User: The target is 4a-hydroxytetrahydrobiopterin dehydratase from Leptospira: MSSARKMDPEEIRKNLPDSWEVLPIDGVYRIRKNFPFSTYSEGIRFVNEIAREAERLDHHPDLKVGYGNVGLEVFTHSLKGLSNLDLELALFSEKAYKADVS

The starting nanobody is: EVQLVESGGRLVRTGGSLRLSCAASGLTLSIYFMSWFRQAPGKEREVVADISPSGVYTWHADFVKGRFTISRDNAKNTVYLQMNSLKPEDTAVYYCARLIITGDELYYHWGQGTQVTVSS

Here is the predicted structure of the unmutated complex.
Amino acid sequence: MSSARKMDPEEIRKNLPDSWEVLPIDGVYRIRKNFPFSTYSEGIRFVNEIAREAERLDHHPDLKVGYGNVGLEVFTHSLKGLSNLDLELALFSEKAYKADVS
Amino acid sequence: EVQLVESGGRLVRTGGSLRLSCAASGLTLSIYFMSWFRQAPGKEREVVADISPSGVYTWHADFVKGRFTISRDNAKNTVYLQMNSLKPEDTAVYYCARLIITGDELYYHWGQGTQVTVSS
């Protein structure tokens, strides 16, 4: 099981594209991005890639699957904030997404 | 100045083993996806292996699968490539690379490279 190390929201923001939202809800920061897809099937393929990585990392985002979009949101519940595991999932998502559309 | 420095490349015989190391100065590697690439004379650089920040995700190209293993030690700020069952076709300059993601762009920050030569 990977250990979560707390990270400041600004450190997270510097390491992600500007398209990621870094926002607090009741003082608990989370990160969030919407990924557009041309088809529902492509979105589902992306969701499955993220799910596999979440299981490997033992760190799971919330995923919202729409017709042409997948919403991803994650934070670290045990830290009531953001961690290196949140950043890793976000970076994996970006790498996977760009590979899917290339 | 941020630098990635590969080491460990040398001459080895077919069937031999070698471990490459990649260390960084001025940069903490633990939050980056890292890769090994290689470039043989007259050919384009090609990706050999990828590893996630924590190391729980790895990927290896088919032409090295089962023979090469990427790994990392974040406490030592170092990434490795263990190369087994080497063939003459593995002769190349091997590069460590840091993945950088900005907006819709992916690009790599490259190391200097280390020469691996496999003799028959």
């Amino acid at each position: 099981m990977s250990s979560a190390r707390k990270m400041d929201p600004e450190e997270i923001r510097k390491n992600l594209p500007d398209s990621w939202e870094v926002l607090p809800i009741d003082g608990v920061y989370r990160i969030r991005k919407n990924f557009p897809f041309s088809t529902y099937s492509e979105g589902i393929r992306f969701v499955n890639e993220i799910a596999r990585e979440a299981e490997r990392l033992d760190h799971h985002p919330d995923l919202k699957v729409g017709y042409g979009n997948v919403g991803l949101e994650v934070f670290t519940h045990s830290l009531k904030g953001l961690s290196n595991l949140d950043l890793e999932l976000a970076l994996f998502s970006e790498k996977a997404y760009k590979a899917d559309v290339s | 100045e941020v630098q990635l420095v590969e080491s460990g490349g040398r001459l080895v015989r077919t069937g031999g083993s070698l471990r490459l190391s990649c260390a960084a100065s001025g940069l903490t590697l633990s939050i980056y996806f890292m890769s090994w690439f290689r470039q043989a004379p007259g050919k384009e650089r090609e990706v050999v292996a990828d590893i996630s920040p924590s190391g729980v995700y790895t990927w290896h190209a088919d032409f090295v699968k089962g023979r090469f293993t990427i790994s990392r030690d974040n406490a030592k700020n170092t990434v490795y490539l263990q190369m087994n069952s080497l063939k003459p076709e593995d002769t190349a300059v091997y590069y460590c690379a840091r993945l950088i993601i900005t907006g819709d762009e992916l690009y790599y920050h490259w190391g200097q490279g280390t020469q691996v030569t496999v003799s028959s």

Where do they meet?

Advisor: Mostly along target helices, where Leu87, Leu91 and Phe92 offer a nonpolar surface alongside charged Glu88 and Lys95. All three binder CDR loops take part. Every structure and binding change here is computed, with no confirmation by measurement. Numbering is sequential along each chain, not by an antibody scheme, and each variant is compared with the reference, the best design so far.

User: Binder Tyr57, in CDR2, rests against target Glu53, Arg56 and Phe92. Does Tyr57 to Asn improve binding?

Advisor: No, a large regression is predicted. The variant has no reliable placement; Asn is probably too small and polar to replace the ring's packing.

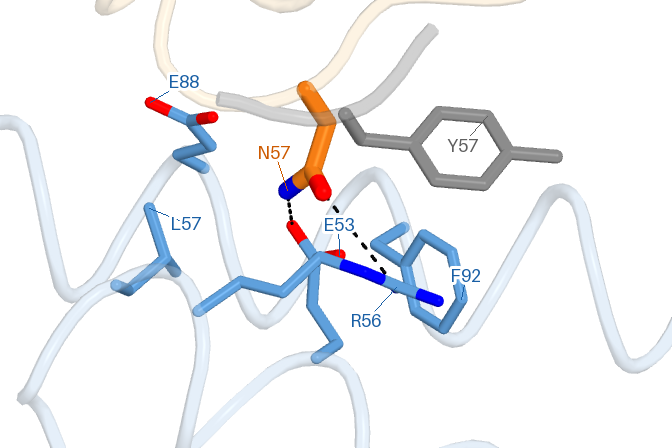
Tyr57 to Asn, with the old side chain gray, the new one orange, and target residues, including Glu53, Arg56 and Phe92, blue. Each close-up shows one of several predicted models, with close polar atoms joined by dashes; the text counts only contacts that most of the models share.

User: Ser52 in CDR2 hydrogen-bonds to target Glu88. Would Ser52 to Arg tighten or loosen the grip?

Advisor: Loosen it greatly, by prediction. No trustworthy complex emerges. Although Arg could pair with glutamate, it likely lacks room here.

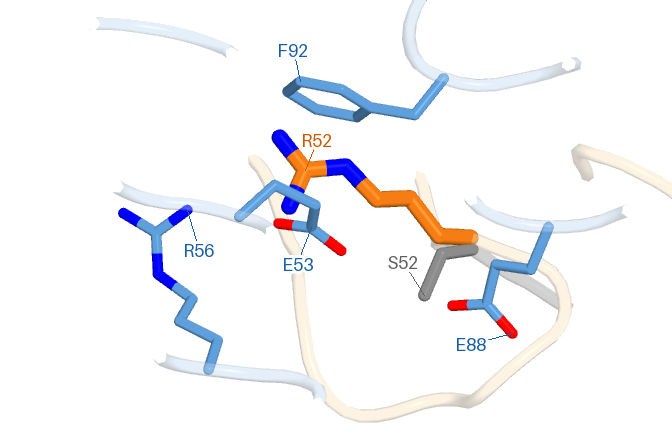
Ser52 to Arg, overlaid on the reference pose, near target Arg56, Glu88 and Phe92.

User: Ile101 in CDR3 touches target Pro17, Leu91 and Glu94. What happens to binding with Ile101 to Val?

Advisor: It is predicted to rise sharply, and this variant becomes the reference. Val sits against target Asn15, Leu16 and Pro17. Binder Gly103 gains a backbone-to-backbone hydrogen bond with target Asp18, and binder Asp104 bonds to the backbone of target Asp18 and Ser19. The smaller side chain may let CDR3 settle against this target loop.

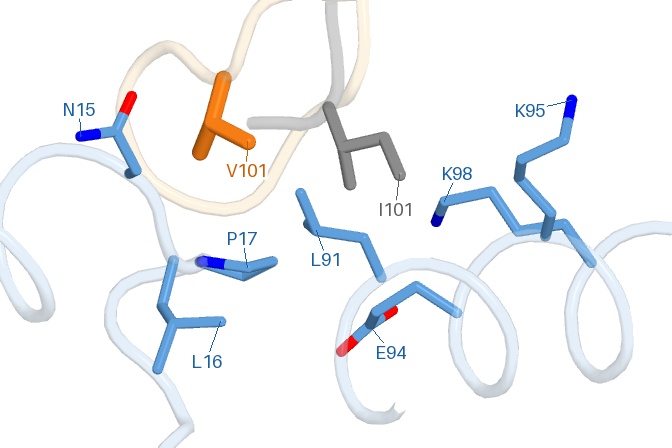
Ile101 to Val, with target Asn15, Leu16, Pro17, Leu91 and Glu94.

User: Ser54 in CDR2 makes backbone and side-chain hydrogen bonds to target Glu88. Does the Ser54 to Asn variant bind less or more avidly than the reference?

Advisor: Far less avidly, as modelled. Its position is uncertain. Asn can also hydrogen-bond, but its longer reach probably spoils the geometry.

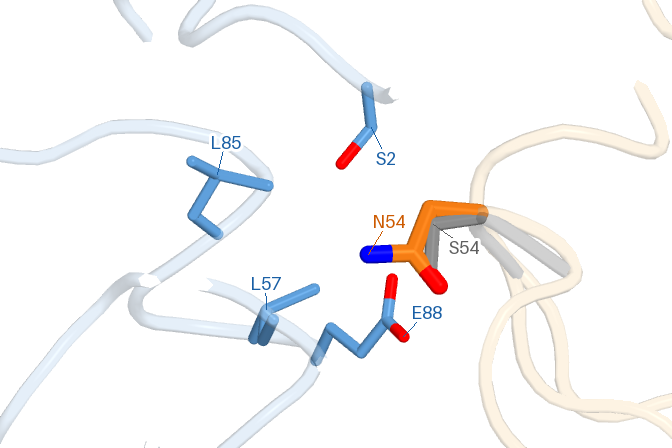
Ser54 to Asn, overlaid on the reference pose, near target Leu57, Leu85 and Glu88.

User: Binder Val101 now meets target Asn15, Leu16 and Pro17. Is Val101 to Phe an improvement?

Advisor: No, predicted binding is much weaker. Phe touches target Pro17, Leu91 and Glu94, as Ile did, suggesting that both larger residues miss the fit available to Val.

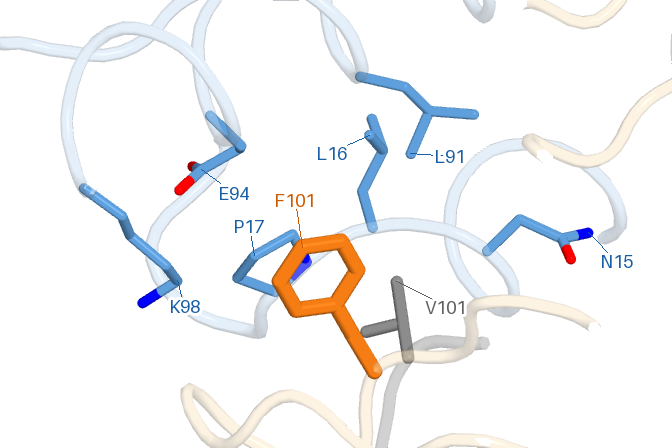
Val101 to Phe, with target Asn15, Leu16, Pro17, Leu91 and Glu94.

User: Ile31 in CDR1 leans on target Leu87. Would Ile31 to Arg tighten or loosen the hold?

Advisor: The computed hold loosens severely, with no dependable arrangement of the pair. A charged side chain presumably makes a poor partner for leucine.

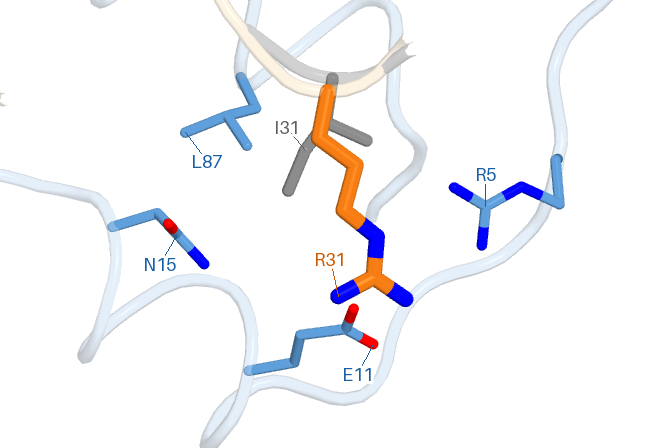
Ile31 to Arg, overlaid on the reference pose, near target Arg5, Glu11 and Leu87.

User: Leu99 in CDR3 lies against target Lys95. What does Leu99 to Ile do to binding?

Advisor: Expected binding drops steeply, and the binder cannot be placed with confidence. The two residues are equal in size, so branching nearer the backbone may disturb the packing or the loop's shape.

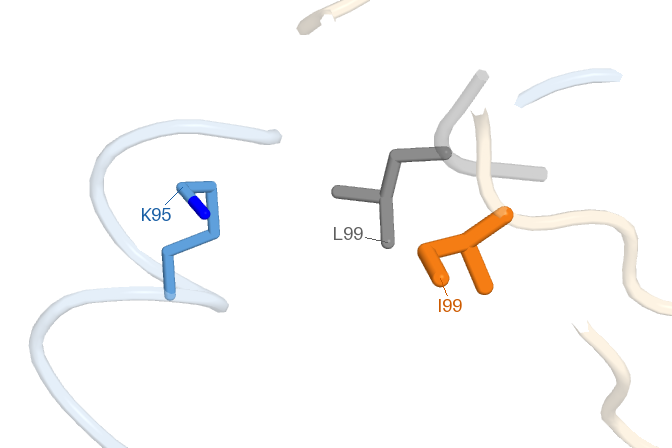
Leu99 to Ile, overlaid on the reference pose, beside target Lys95.

User: Pro53 in CDR2 contacts target Glu88. Does Pro53 to Ala bind less or more avidly?

Advisor: Less avidly, in the prediction. The binder sits differently, with Ala53 making backbone hydrogen bonds to target Asp8 and Glu11 and packing against the latter. Proline's rigidity may help keep CDR2 shaped for target Glu88.

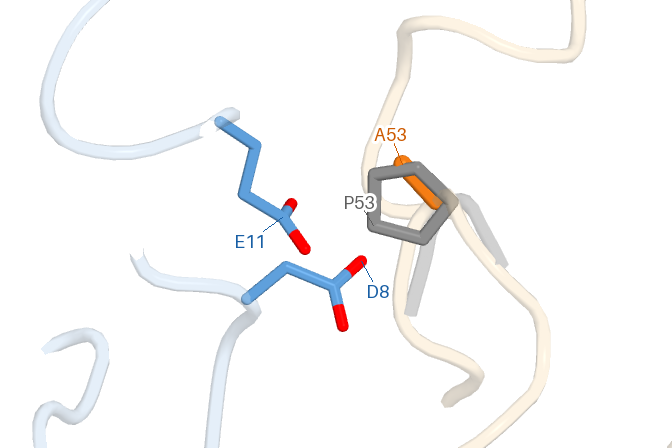
Pro53 to Ala, with the reference binder overlaid on the variant's pose, near target Asp8 and Glu11.

User: Back at binder Ser54, which hydrogen-bonds to target Glu88, does Ser54 to Lys improve binding?

Advisor: No, the prediction is a major regression, without a credible docking. Opposite charge is apparently not enough; together with the Asn result, this suggests the position needs serine's compact hydroxyl.

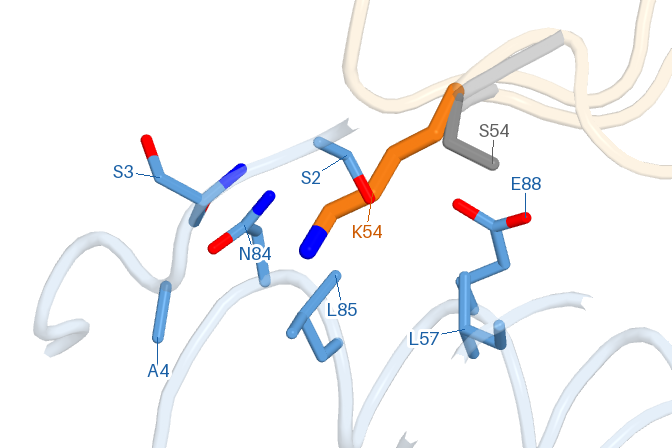
Ser54 to Lys, overlaid on the reference pose, near target Asn84, Leu85 and Glu88.

User: Tyr107 in CDR3 has no lasting contact with the target. Would Tyr107 to Asn tighten or loosen the grip?

Advisor: Tighten it, as computed, so Asn107 joins Val101 in the reference. Asn makes no consistent contact either, leaving the gain unexplained by the interface.

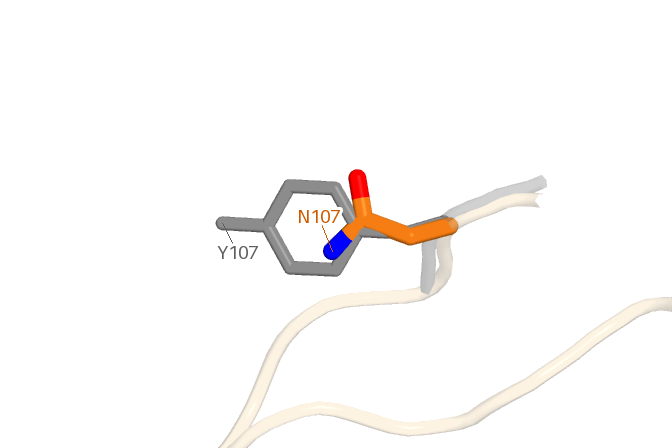
Tyr107 to Asn, with no target residue close enough to draw.

User: Leu29 in CDR1 also lacks a regular target partner. What happens with Leu29 to Ile?

Advisor: Predicted binding stays about level, and the mutation is not kept. Ile likewise makes no persistent contact, which may be why it is tolerated.

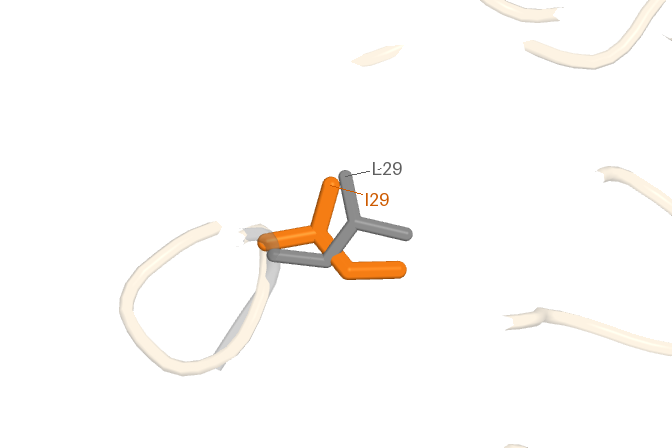
Leu29 to Ile, with no target residue near enough to show.

User: Asp50 in CDR2 forms a salt bridge with target Lys95. Does Asp50 to Trp bind less or more avidly?

Advisor: Much less avidly, by prediction, and how it would sit is unclear. Trp removes the negative charge and adds bulk; either could be responsible.

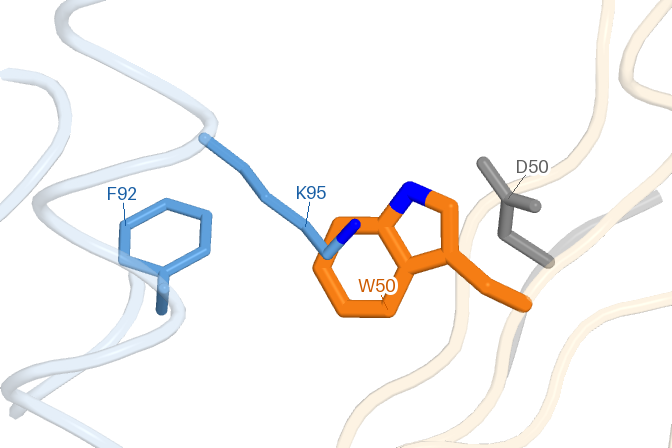
Asp50 to Trp, with target Phe92 and Lys95.

User: Tyr32 in CDR1 only grazes target Asn15. Is Tyr32 to His an improvement?

Advisor: No; modelled binding is neither better nor worse, so Tyr stays. His brushes the same residue, and so marginal a contact probably contributes little.

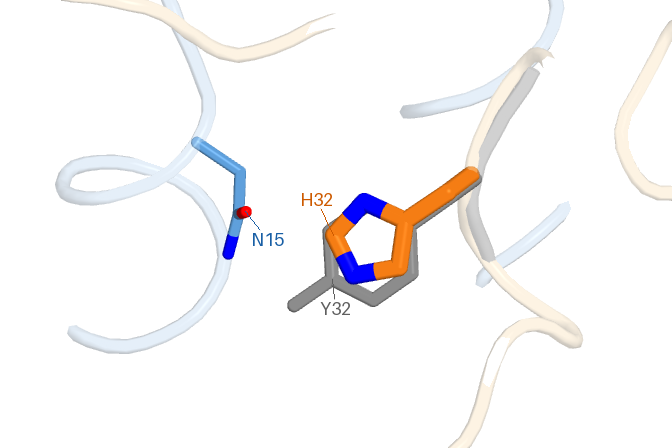
Tyr32 to His, beside target Asn15.

User: Val56 in CDR2 nestles against target Arg56 and Leu57. Would Val56 to Ile tighten or loosen the grip?

Advisor: Neither, the prediction suggests, and the reference keeps Val. Ile touches the same pair, so its extra carbon seems to fit without adding anything useful.

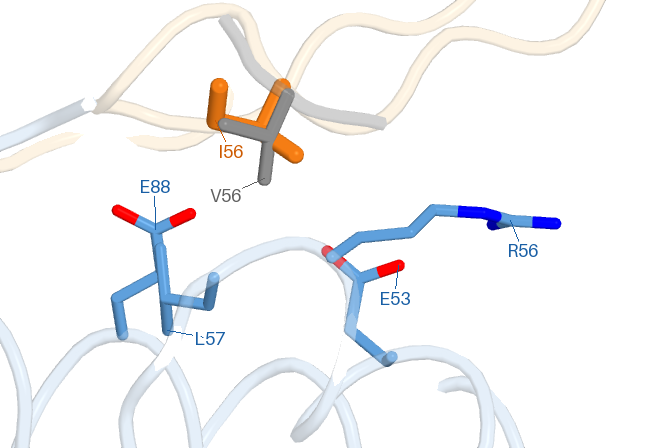
Val56 to Ile, with target Arg56 and Leu57.

User: Phe33 in CDR1 presses against target Leu91, Phe92 and Lys95. What happens to binding with Phe33 to Val?

Advisor: It is expected to fall heavily, and no convincing complex results. Val is nonpolar but probably too short to span the patch that the ring covers.

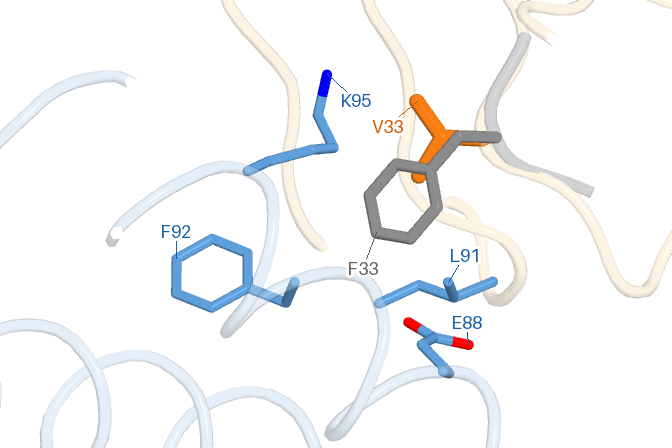
Phe33 to Val, overlaid on the reference pose, near target Leu91, Phe92 and Lys95.

User: Asp104 in CDR3 hydrogen-bonds to the backbone of target Asp18 and Ser19, and to that serine's side chain. Does Asp104 to Phe bind less or more avidly?

Advisor: Far less avidly, as computed, with its placement unresolved. A phenyl ring cannot replace the carboxylate's hydrogen bonds, which likely fasten CDR3 to the target loop.

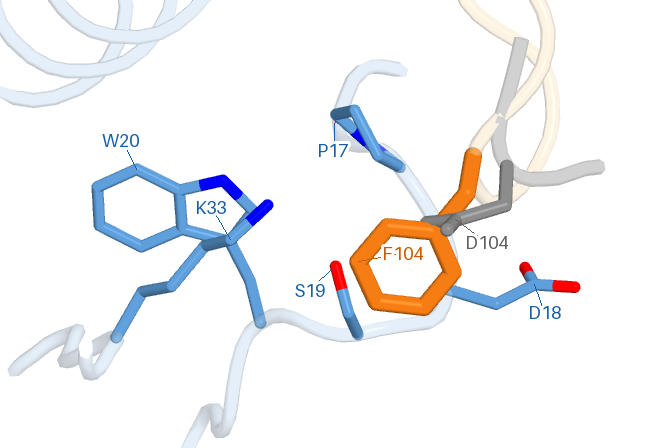
Asp104 to Phe, overlaid on the reference pose, near target Pro17, Asp18 and Ser19.

User: Which design ranks best overall?

Advisor: The one carrying Ile101 to Val and Tyr107 to Asn. It is predicted to bind far better than the start, with a confidently modelled interface.

Its sequence is: EVQLVESGGRLVRTGGSLRLSCAASGLTLSIYFMSWFRQAPGKEREVVADISPSGVYTWHADFVKGRFTISRDNAKNTVYLQMNSLKPEDTAVYYCARLIVTGDELNYHWGQGTQVTVSS

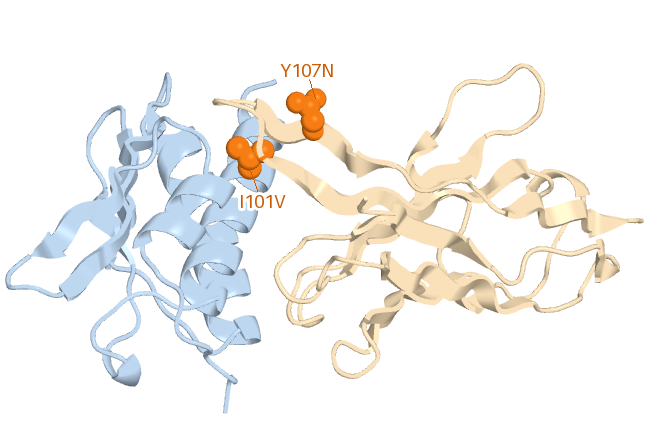
The final complex, with the target pale blue, the binder pale orange, and side chains that differ from the start as orange spheres.

User: What does this target want from a binder?

Advisor: Along the helices, the predictions favor well-fitted nonpolar side chains. Binder Phe33 and Tyr57 supply aromatic rings around target Phe92, binder Ile31 covers target Leu87, and binder Leu99 packs against target Lys95, whose charge is met by binder Asp50. Target Glu88 is best served by small hydroxyls from binder Ser52 and Ser54, with rigid Pro53 between them.

At the target loop, they favor compact Val101 in the binder, with Gly103 and Asp104 hydrogen-bonding to the target backbone. Binder position 107 prefers Asn to Tyr for reasons the contacts do not show, while positions 29, 32 and 56 tolerate the conservative mutations tried.

They argue against shrinking the aromatics at binder positions 33 and 57, lengthening the two serines even to add a complementary charge, enlarging Val101, putting Arg at 31, or trading Asp50 or Asp104 for a bulky ring. Even a mutation as mild as Leu99 to Ile can carry a large predicted cost.